The binder covers a patch of the target where an arginine-rich helix lies beside a loop containing proline and glycine, which leads into a strand with hydrophobic side chains. The target is a pyridoxamine 5'-phosphate oxidase family protein from Candidatus Saccharibacteria, and the binder is a 66-residue helical miniprotein.

Target sequence: MNNFNSVRVGCLATTNADGSPRATPLHFALTDTQLVWLSSETAVHSQNISRDPRVSFTMWKSPTIALRIDGTARVASGDEARALTRAFREKLGNSPKLPGAFVYAVDRVK

Starting binder sequence: MPYTKKEIAELLFKLQYADSDEEERRIYNKLKNAGVTREDAIEAIRKVRPDINAEKFVKQALGLDN

Predicted complex (target, then binder):
């Protein structure tokens, strides 16, 4: 499996209240076991997840090298949230701090 | 209580973005040694950031109930 650490933005698919799809470009990080991003609770994709946690996340390096992660998104807490926040900031370098943002995680299949 | 609500919220934000395990422990211990309860933390976030769900944020920052 190719390393996607150089890929900074992917696309999150969530489901709107009326069942229609929503695609949201997001900065993200990958750990060995999780996909992580930080967002405000009031963002539309965050509200969608609160209603229906099923998501798909797509990223790619080239026309032929891509990855899709399907799963359920959850808000991380405690030590996990702090570790995931550090992974996000370490990957993204000078990304701005977002006091009060929520840490979303999707456990990676395999 | 040696901290104001503003100071409690600032410690929680610093904990959220701590750069090392040592910094995390130091900040967590400041809150614990000052006797900051989960309820104190929630009230602090409600005052400083009324736009977010304080109970959910405190669960994220401090973990499960205790």
């Amino acid at each position: 499996m190719n390393n996607f650490n150089s890929v900074r933005v992917g696309c999150l698919a969530t489901t709107n209240a009326d069942g229609s799809p929503r695609a949201t470009p997001l900065h993200f990080a990958l750990t060995d076991t999780q996909l992580v991003w930080l967002s405000s609770e009031t963002a539309v994709h965050s509200q969608n997840i609160s209603r229906d946690p099923r998501v798909s996340f797509t990223m790619w390096k080239s026309p032929t090298i891509a990855l899709r992660i399907d799963g359920t998104a959850r808000v991380a807490s405690g030590d996990e949230a702090r570790a995931l926040t550090r992974a996000f900031r370490e990957k993204l370098g000078n990304s701005p701090k977002l006091p009060g943002a929520f840490v979303y995680a999707v456990d990676r299949v395999k | 209580m040696p901290y104001t609500k503003k100071e409690i919220a600032e410690l929680l934000f610093k904990l959220q973005y701590a750069d090392s395990d040592e910094e995390e422990r130091r900040i967590y211990n400041k809150l614990k040694n000052a006797g900051v309860t989960r309820e104190d933390a929630i009230e602090a976030i409600r005052k400083v950031r009324p736009d977010i769900n304080a109970e959910k944020f405190v669960k994220q920052a401090l973990g499960l109930d205790n």

All structures and effects on binding here are a model's predictions, with nothing measured. Each variant edits the incumbent, the best binder so far, and is compared with it.

## Serine at 53

Q: What does p.Asn53Ser do in the loop before binder helix 4?

A: The modelled interaction gets much stronger. Asn53 hydrogen-bonds to target Glu41 through its backbone only; serine keeps that bond and adds its side chain as a donor. Binder Ile52 also settles against target Phe102, while binder Lys56 loses its salt bridge to Glu41. The short hydroxyl probably suits the nearby carboxylate. This variant becomes the incumbent.

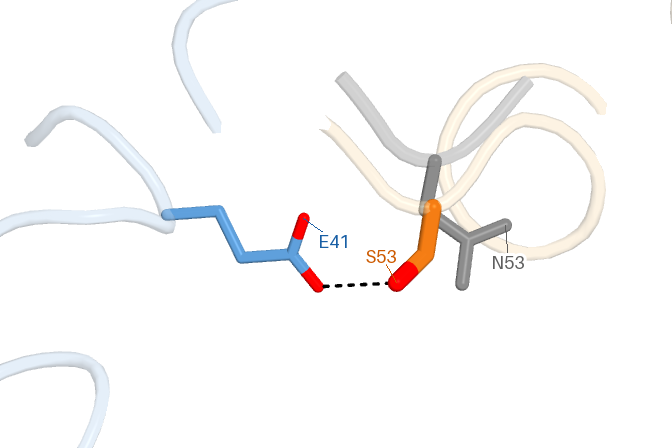
The p.Asn53Ser edit beside target Glu41, with the old side chain gray, the new one orange and target residues blue. Here and below, any dashes link polar atoms that lie close in one sampled model; the description keeps to bonds found in a majority of the models.

## Glutamate at 49

Q: How does p.Arg49Glu, a charge reversal in the same loop, fare?

A: It is expected to hurt badly. Arg49 donates a hydrogen bond to the backbone of target Pro99, which a carboxylate cannot do. That may explain the result, though the variant has no reliable placement to inspect.

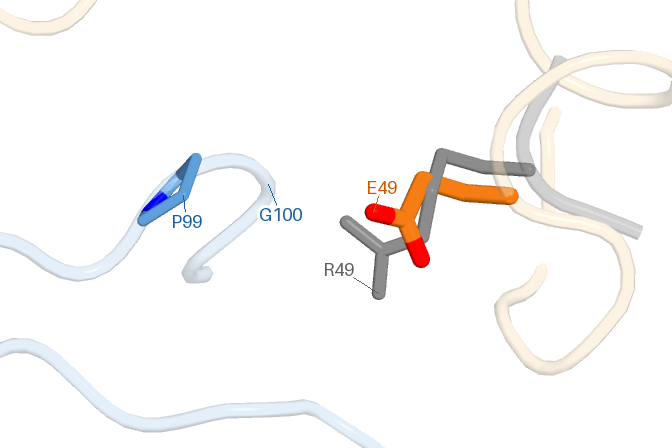
The p.Arg49Glu edit with target Pro99 and Gly100.

## Hydrophobic residues at 24 and 59

Q: What comes of p.Glu24Phe + p.Lys59Leu, in binder helices 2 and 4?

A: The modelled interaction gets far weaker, and the docking becomes uncertain. Glu24 forms salt bridges with target Arg82 and Arg86, though it also lies near the like-charged Asp79; Lys59 only grazes target Ser77 and Gly78. A bulky ring may suit that charged patch poorly, but either edit could be responsible.

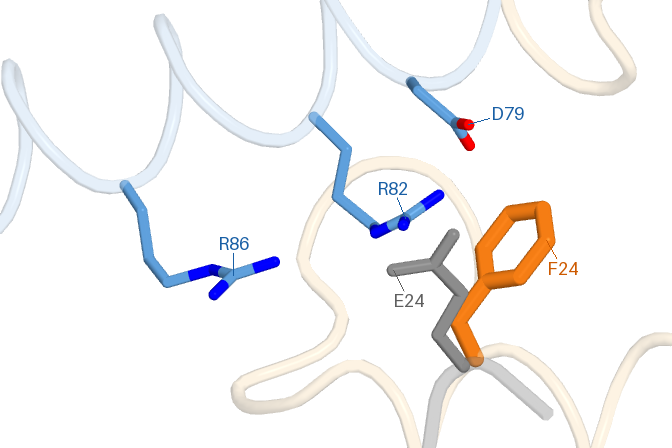
The p.Glu24Phe edit with target Asp79, Arg82 and Arg86.

## Histidine at 16

Q: What happens with p.Gln16His in binder helix 1?

A: A large loss of binding is predicted. Gln16 hydrogen-bonds to the backbone of target Gly100 and Ala101. Histidine is also polar, but its rigid ring probably cannot reproduce the reach and angles of the amide. The model finds no convincing arrangement for this complex.

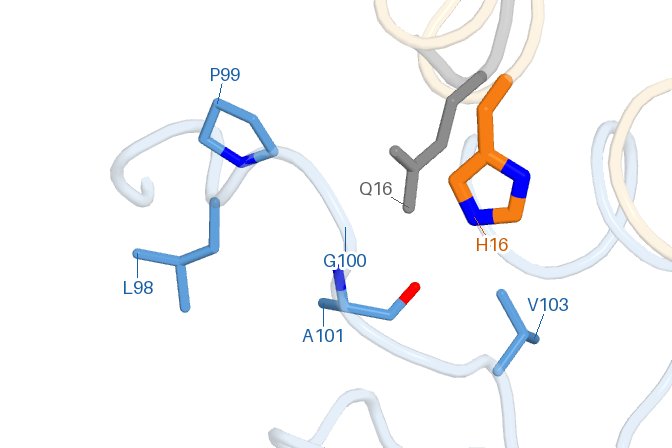
The p.Gln16His variant laid onto the earlier design's pose, with target residues Leu98 to Ala101 and Val103.

## Arginine at 61

Q: What is the effect of p.Ala61Arg in binder helix 4?

A: This edit is expected to hurt a great deal. The backbone of Ala61 hydrogen-bonds to target Arg82, so the edit puts a long, positive side chain beside another. Crowding and repulsion are both plausible, though there is no dependable pose to check them against.

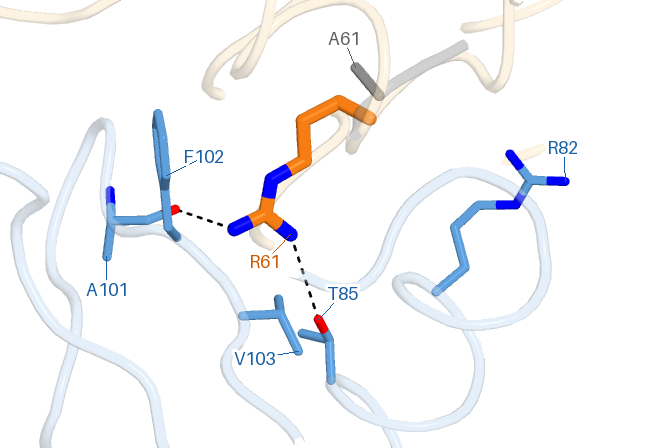
The p.Ala61Arg edit with target Arg82, Thr85 and Ala101 to Val103.

## Glutamate at 17

Q: How does p.Tyr17Glu play out in binder helix 1?

A: The modelled interaction gets weaker. Tyr17 nestles among target Leu38, Thr85, Arg89, Lys97 and Leu98, and hydrogen-bonds to the Leu98 backbone. Glutamate exchanges all this for a salt bridge with Arg89, and binder Gln16 lets go of target Gly100. The charge pair apparently cannot replace a ring filling the pocket.

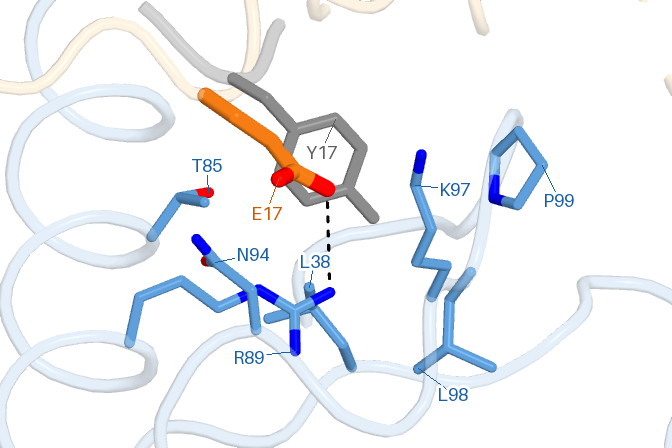
The p.Tyr17Glu edit with target residues including Leu38, Thr85, Arg89 and Leu98.

## Isoleucine at 15, leucine at 57

Q: What does p.Leu15Ile + p.Phe57Leu do in binder helices 1 and 4?

A: The pair is expected to hurt severely, leaving no trustworthy docking. Leu15 rests against target Arg82, and Phe57 against target Gly100 and Phe102. Both replacements remain hydrophobic, so shape may matter: isoleucine branches nearer the backbone, and leucine lacks a flat face. Their effects cannot be separated.

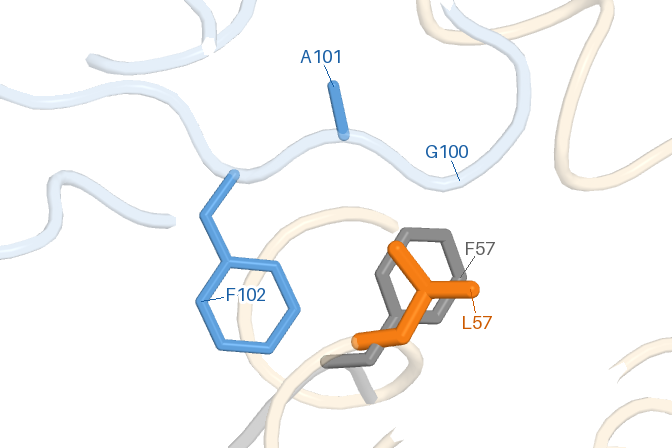
The p.Phe57Leu edit with target Gly100, Ala101 and Phe102.

## Positions 13, 15 and 57

Q: And p.Phe13Tyr + p.Leu15Glu + p.Phe57Val, in the same helices?

A: The modelled interaction weakens sharply. Phe13 lies on target Pro99 and Gly100, and the edit gives it a hydroxyl to accommodate. Meanwhile, the leucine against target Arg82 turns acidic and the ring against target Phe102 disappears. With the binder's position unresolved, no single edit can be blamed.

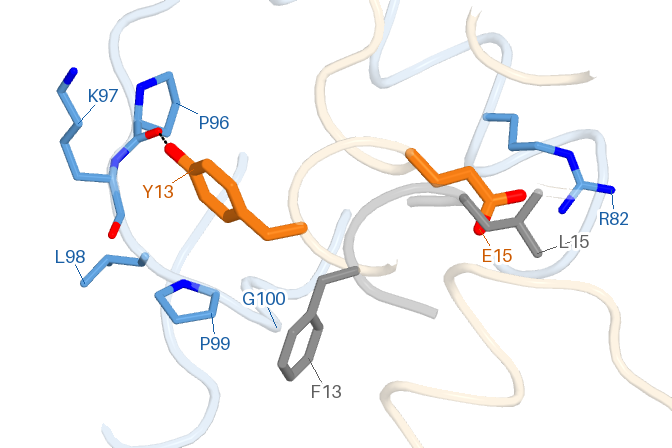
The p.Phe13Tyr and p.Leu15Glu edits with target Arg82 and Pro96 to Gly100.

## Amides at 21 and 24

Q: What follows from p.Asp21Gln + p.Glu24Gln in binder helix 2?

A: Predicted binding falls steeply, and the model cannot place the binder with confidence. Asp21 pairs with target Arg86, and Glu24 with both Arg82 and Arg86. Neutralizing them together probably leaves these arginines short of nearby negative charge, though it does not show that each acid is needed.

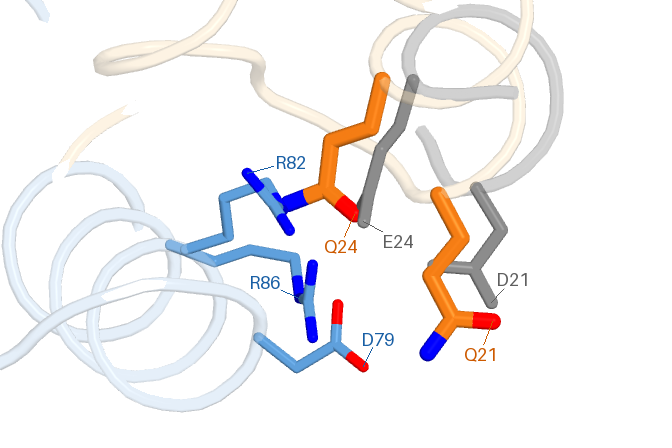
The p.Asp21Gln and p.Glu24Gln edits with target Asp79, Arg82 and Arg86.

## Tyrosine at 57

Q: What does p.Phe57Tyr do in binder helix 4?

A: It is expected to help. Tyrosine keeps the ring against target Gly100 and Phe102, while binder Gln16 loses its bond to the Gly100 backbone. No partner appears for the new hydroxyl, so the contacts do not explain the gain. The variant takes over as incumbent.

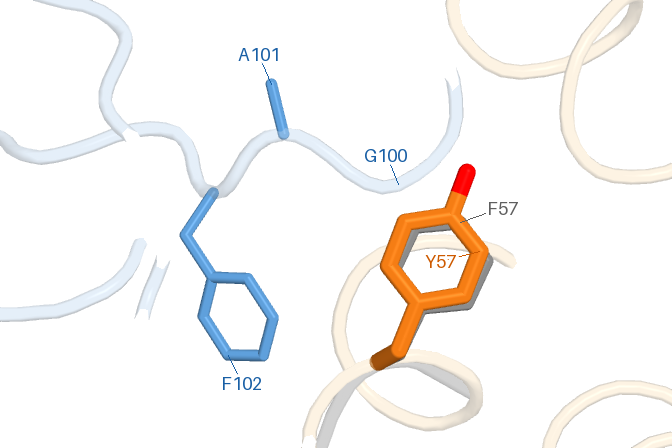
The p.Phe57Tyr edit with target Gly100, Ala101 and Phe102.

## Aspartate at 53, phenylalanine at 57

Q: How does p.Ser53Asp + p.Tyr57Phe compare?

A: The modelled interaction gets much weaker. Asp53 keeps the backbone bond to target Glu41 but replaces serine's hydrogen bond with a repelling negative charge. Phe57 touches the same residues as tyrosine, yet undoes the previous gain. Both edits probably contribute, despite a salt bridge forming between binder Asp19 and target Arg89.

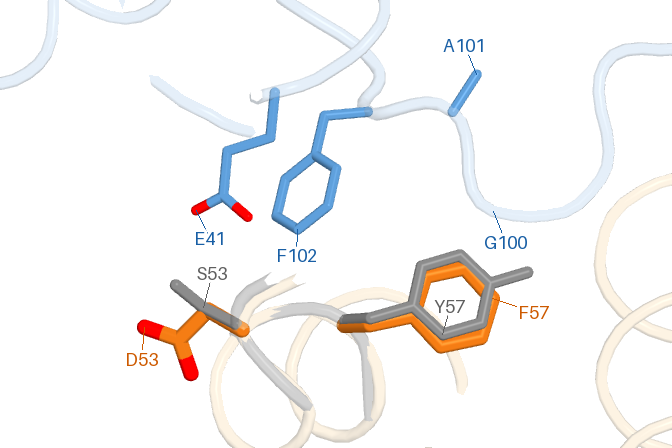
The p.Ser53Asp and p.Tyr57Phe edits with target Glu41 and Gly100 to Phe102.

## Positions 17, 24 and 33

Q: What comes of p.Tyr17Phe + p.Glu24Ala + p.Asn33Asp, across binder helices 1 and 2?

A: Together they are expected to help, and all are carried forward. Phe17 fills the same pocket, losing the bond to target Leu98 but making a backbone bond to target Arg89, which also pairs with binder Asp19. Ala24 gives up its predecessor's salt bridges but removes the repulsion with target Asp79. Position 33 has no lasting target contact either way. The credit cannot be divided, but Glu24 is evidently dispensable here.

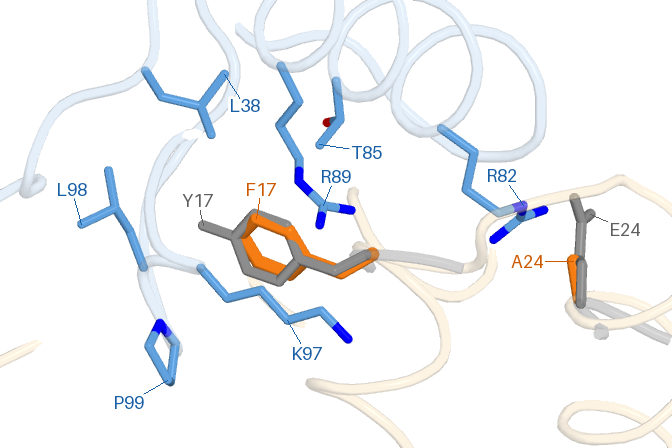
The p.Tyr17Phe and p.Glu24Ala edits with target residues including Leu38, Arg82, Arg89 and Leu98.

## Glutamate at 21, lysine at 24

Q: What happens with p.Asp21Glu + p.Ala24Lys in binder helix 2?

A: The modelled interaction becomes far weaker, with no credible pose. Lengthening Asp21 may spoil its salt bridge to target Arg86. Lysine, replacing an alanine that just brushes target Arg82, brings positive charge toward the arginines. Either change could account for the loss.

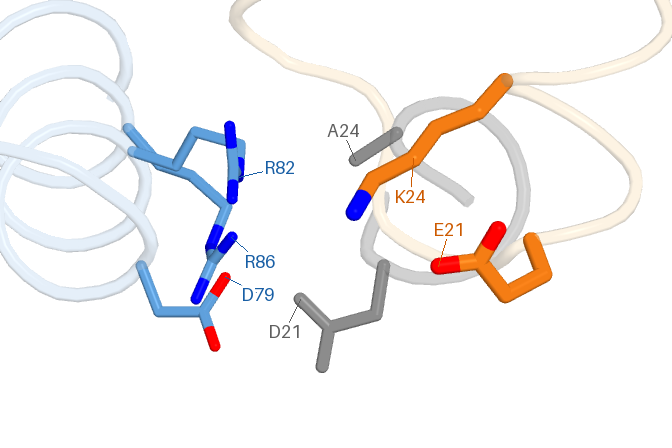
The p.Asp21Glu and p.Ala24Lys edits with target Asp79, Arg82 and Arg86.

## Positions 15, 16 and 17

Q: How does p.Leu15Ile + p.Gln16Met + p.Phe17Tyr fare in binder helix 1?

A: The set is expected to hurt considerably. Ile15 nearly loses touch with target Arg82, and Met16 leans on target Ala81 in place of glutamine's hydrogen bond to Ala101. Binder Ala18 also loses its backbone bond to target Arg86. Tyr17 keeps the pocket filled and regains the bond to target Leu98, so its edited neighbors are the likelier cause.

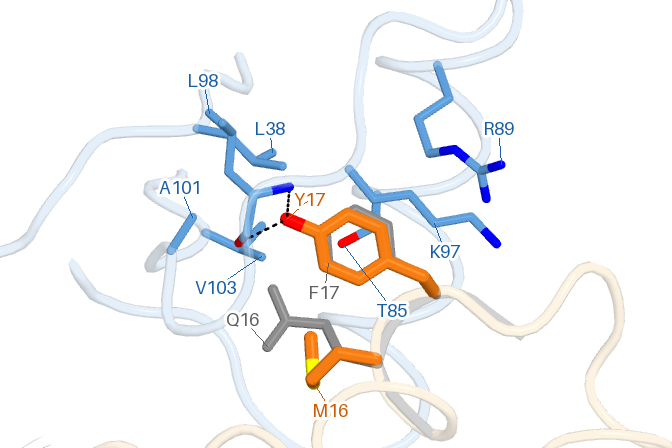
The p.Gln16Met and p.Phe17Tyr edits with target residues including Thr85, Leu98, Ala101 and Val103.

## Tyrosine at 17, alanine at 64

Q: What about p.Phe17Tyr + p.Leu64Ala, the latter in the binder's tail?

A: The modelled interaction gets stronger, giving a new incumbent. Tyr17 recovers its hydrogen bond to the backbone of target Leu98, although its own backbone and binder Asp19 both release their polar links to target Arg89. Leu64 only skims target Ser77, and alanine makes no persistent contact. The hydroxyl is a plausible source of the gain, but it is not tested alone.

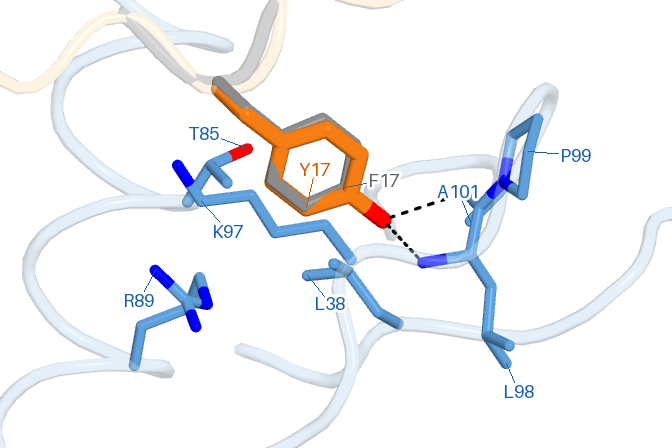
The p.Phe17Tyr edit with target residues including Leu38, Thr85, Arg89 and Leu98.

## Lysine at 17

Q: What does p.Tyr17Lys do in binder helix 1?

A: It is expected to hurt. The pocket packing and the bond to target Leu98 vanish, leaving a backbone bond to target Arg89. Binder Gln16 shifts from target Ala101 to Ala81 and Thr85. As with glutamate, a flexible charged chain seems a poor substitute for the ring.

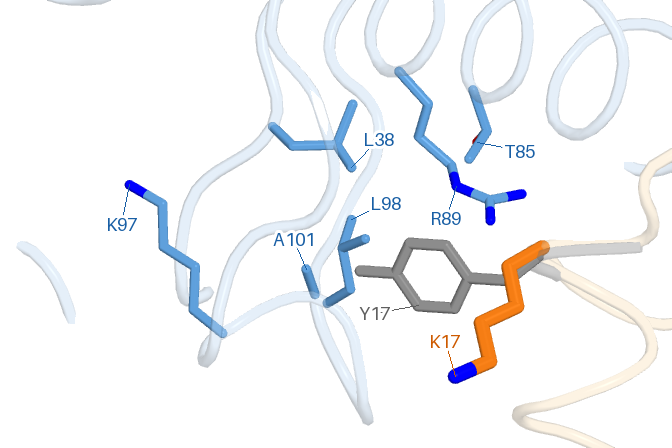
The p.Tyr17Lys edit with target residues including Leu38, Thr85, Arg89 and Lys97.

## Phenylalanine at 17 and 57

Q: What is the effect of p.Tyr17Phe + p.Tyr57Phe, which removes both hydroxyls?

A: The modelled interaction gets much weaker. Phe17 loses the bond to target Leu98 and packs only against Thr85 and Leu98, while Phe57 slides from target Gly100 to Ala101, still touching Phe102. Binder Phe13 and Gln16 lose their hold on the same target loop. Since Phe17 is tolerated alongside Tyr57, the cost may lie at 57 or in the combination.

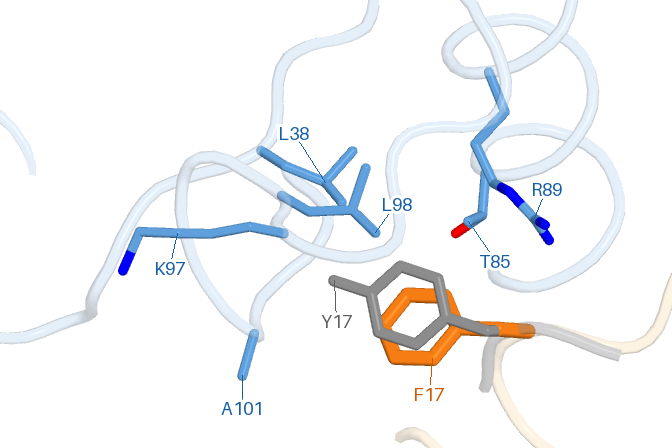
The p.Tyr17Phe edit with target residues including Thr85, Leu98 and Ala101.

## Tryptophan at 49

Q: How does p.Arg49Trp work out in the loop before binder helix 4?

A: Weaker binding is predicted. Tryptophan lies against target Pro99 and Gly100 but drops arginine's hydrogen bond to the Pro99 backbone, and binder Phe13 moves off Gly100 toward target Lys97. Together with the glutamate variant, this suggests that the site favors a long, flexible donor over extra bulk.

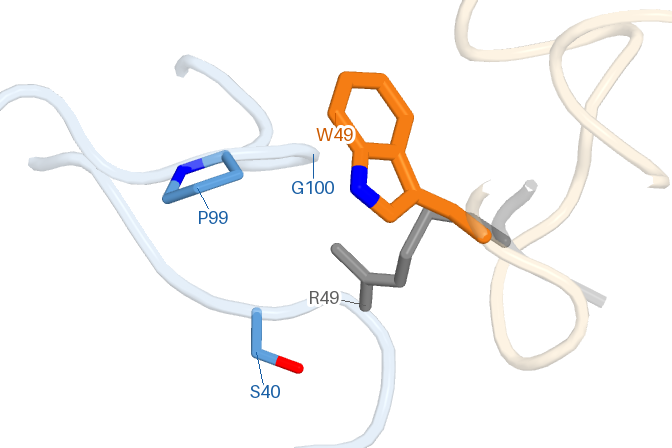
The p.Arg49Trp edit with target Ser40, Pro99 and Gly100.

## Positions 16, 17 and 51

Q: What comes of p.Gln16Asp + p.Tyr17Asp + p.Asp51Tyr, in binder helix 1 and the loop before helix 4?

A: The combination is expected to hurt greatly. Asp16 and Asp17 form salt bridges with target Lys97 and Arg89, respectively, but most pocket packing goes, along with the bonds to the backbone of target Leu98, Pro99 and Ala101. Tyr51 makes only glancing contact with target Thr42, where aspartate rested. No edit is isolated, but charge pairing again seems unable to replace a close fit.

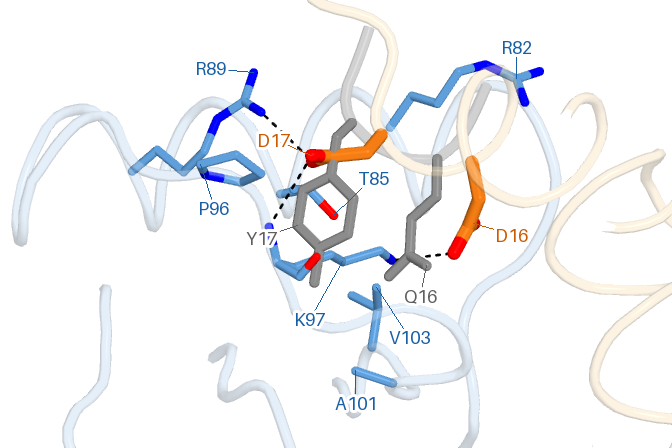
The p.Gln16Asp and p.Tyr17Asp edits with target residues including Arg89, Lys97 and Ala101.

## What this target wants

The best design carries p.Glu24Ala + p.Asn33Asp + p.Asn53Ser + p.Phe57Tyr + p.Leu64Ala, with Tyr17 restored. Its modelled interaction is much stronger than the starting binder's, and its interface is predicted with confidence.

Final binder sequence: MPYTKKEIAELLFKLQYADSDEEARRIYNKLKDAGVTREDAIEAIRKVRPDISAEKYVKQALGADN

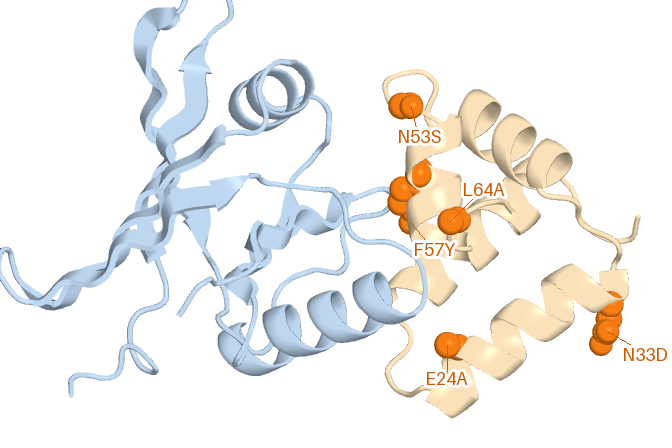
The whole final complex, with the target pale blue, the binder pale orange and side chains that differ from the start as orange spheres.

The predictions favor an aromatic ring at binder position 17, probably best as tyrosine, in the pocket lined by target Leu38, Thr85, Arg89, Lys97 and Leu98. They also favor tyrosine at 57, against target Gly100 and Phe102, and serine at 53, beside target Glu41.

The target's exposed backbone appears to want well-placed polar partners: binder Gln16 for Ala101 and Arg49 for Pro99. Binder Gln60 also bonds to the backbone of target Gly78, Ala101 and Val103, although it is never varied. Along the target helix, the predictions favor keeping binder Asp21 opposite Arg86, with Leu15 and a small Ala61 near Arg82, while position 24 can be alanine. Binder Phe13 stays on target Pro99. The evidence for 13, 15, 21 and 24 comes only from combined edits.

The modelled results argue against positive charge near target Arg82, an acid facing target Glu41, and non-aromatic residues at binder position 57. They also discourage trading the ring at 17 or the hydrogen bonds to the target's backbone for salt bridges.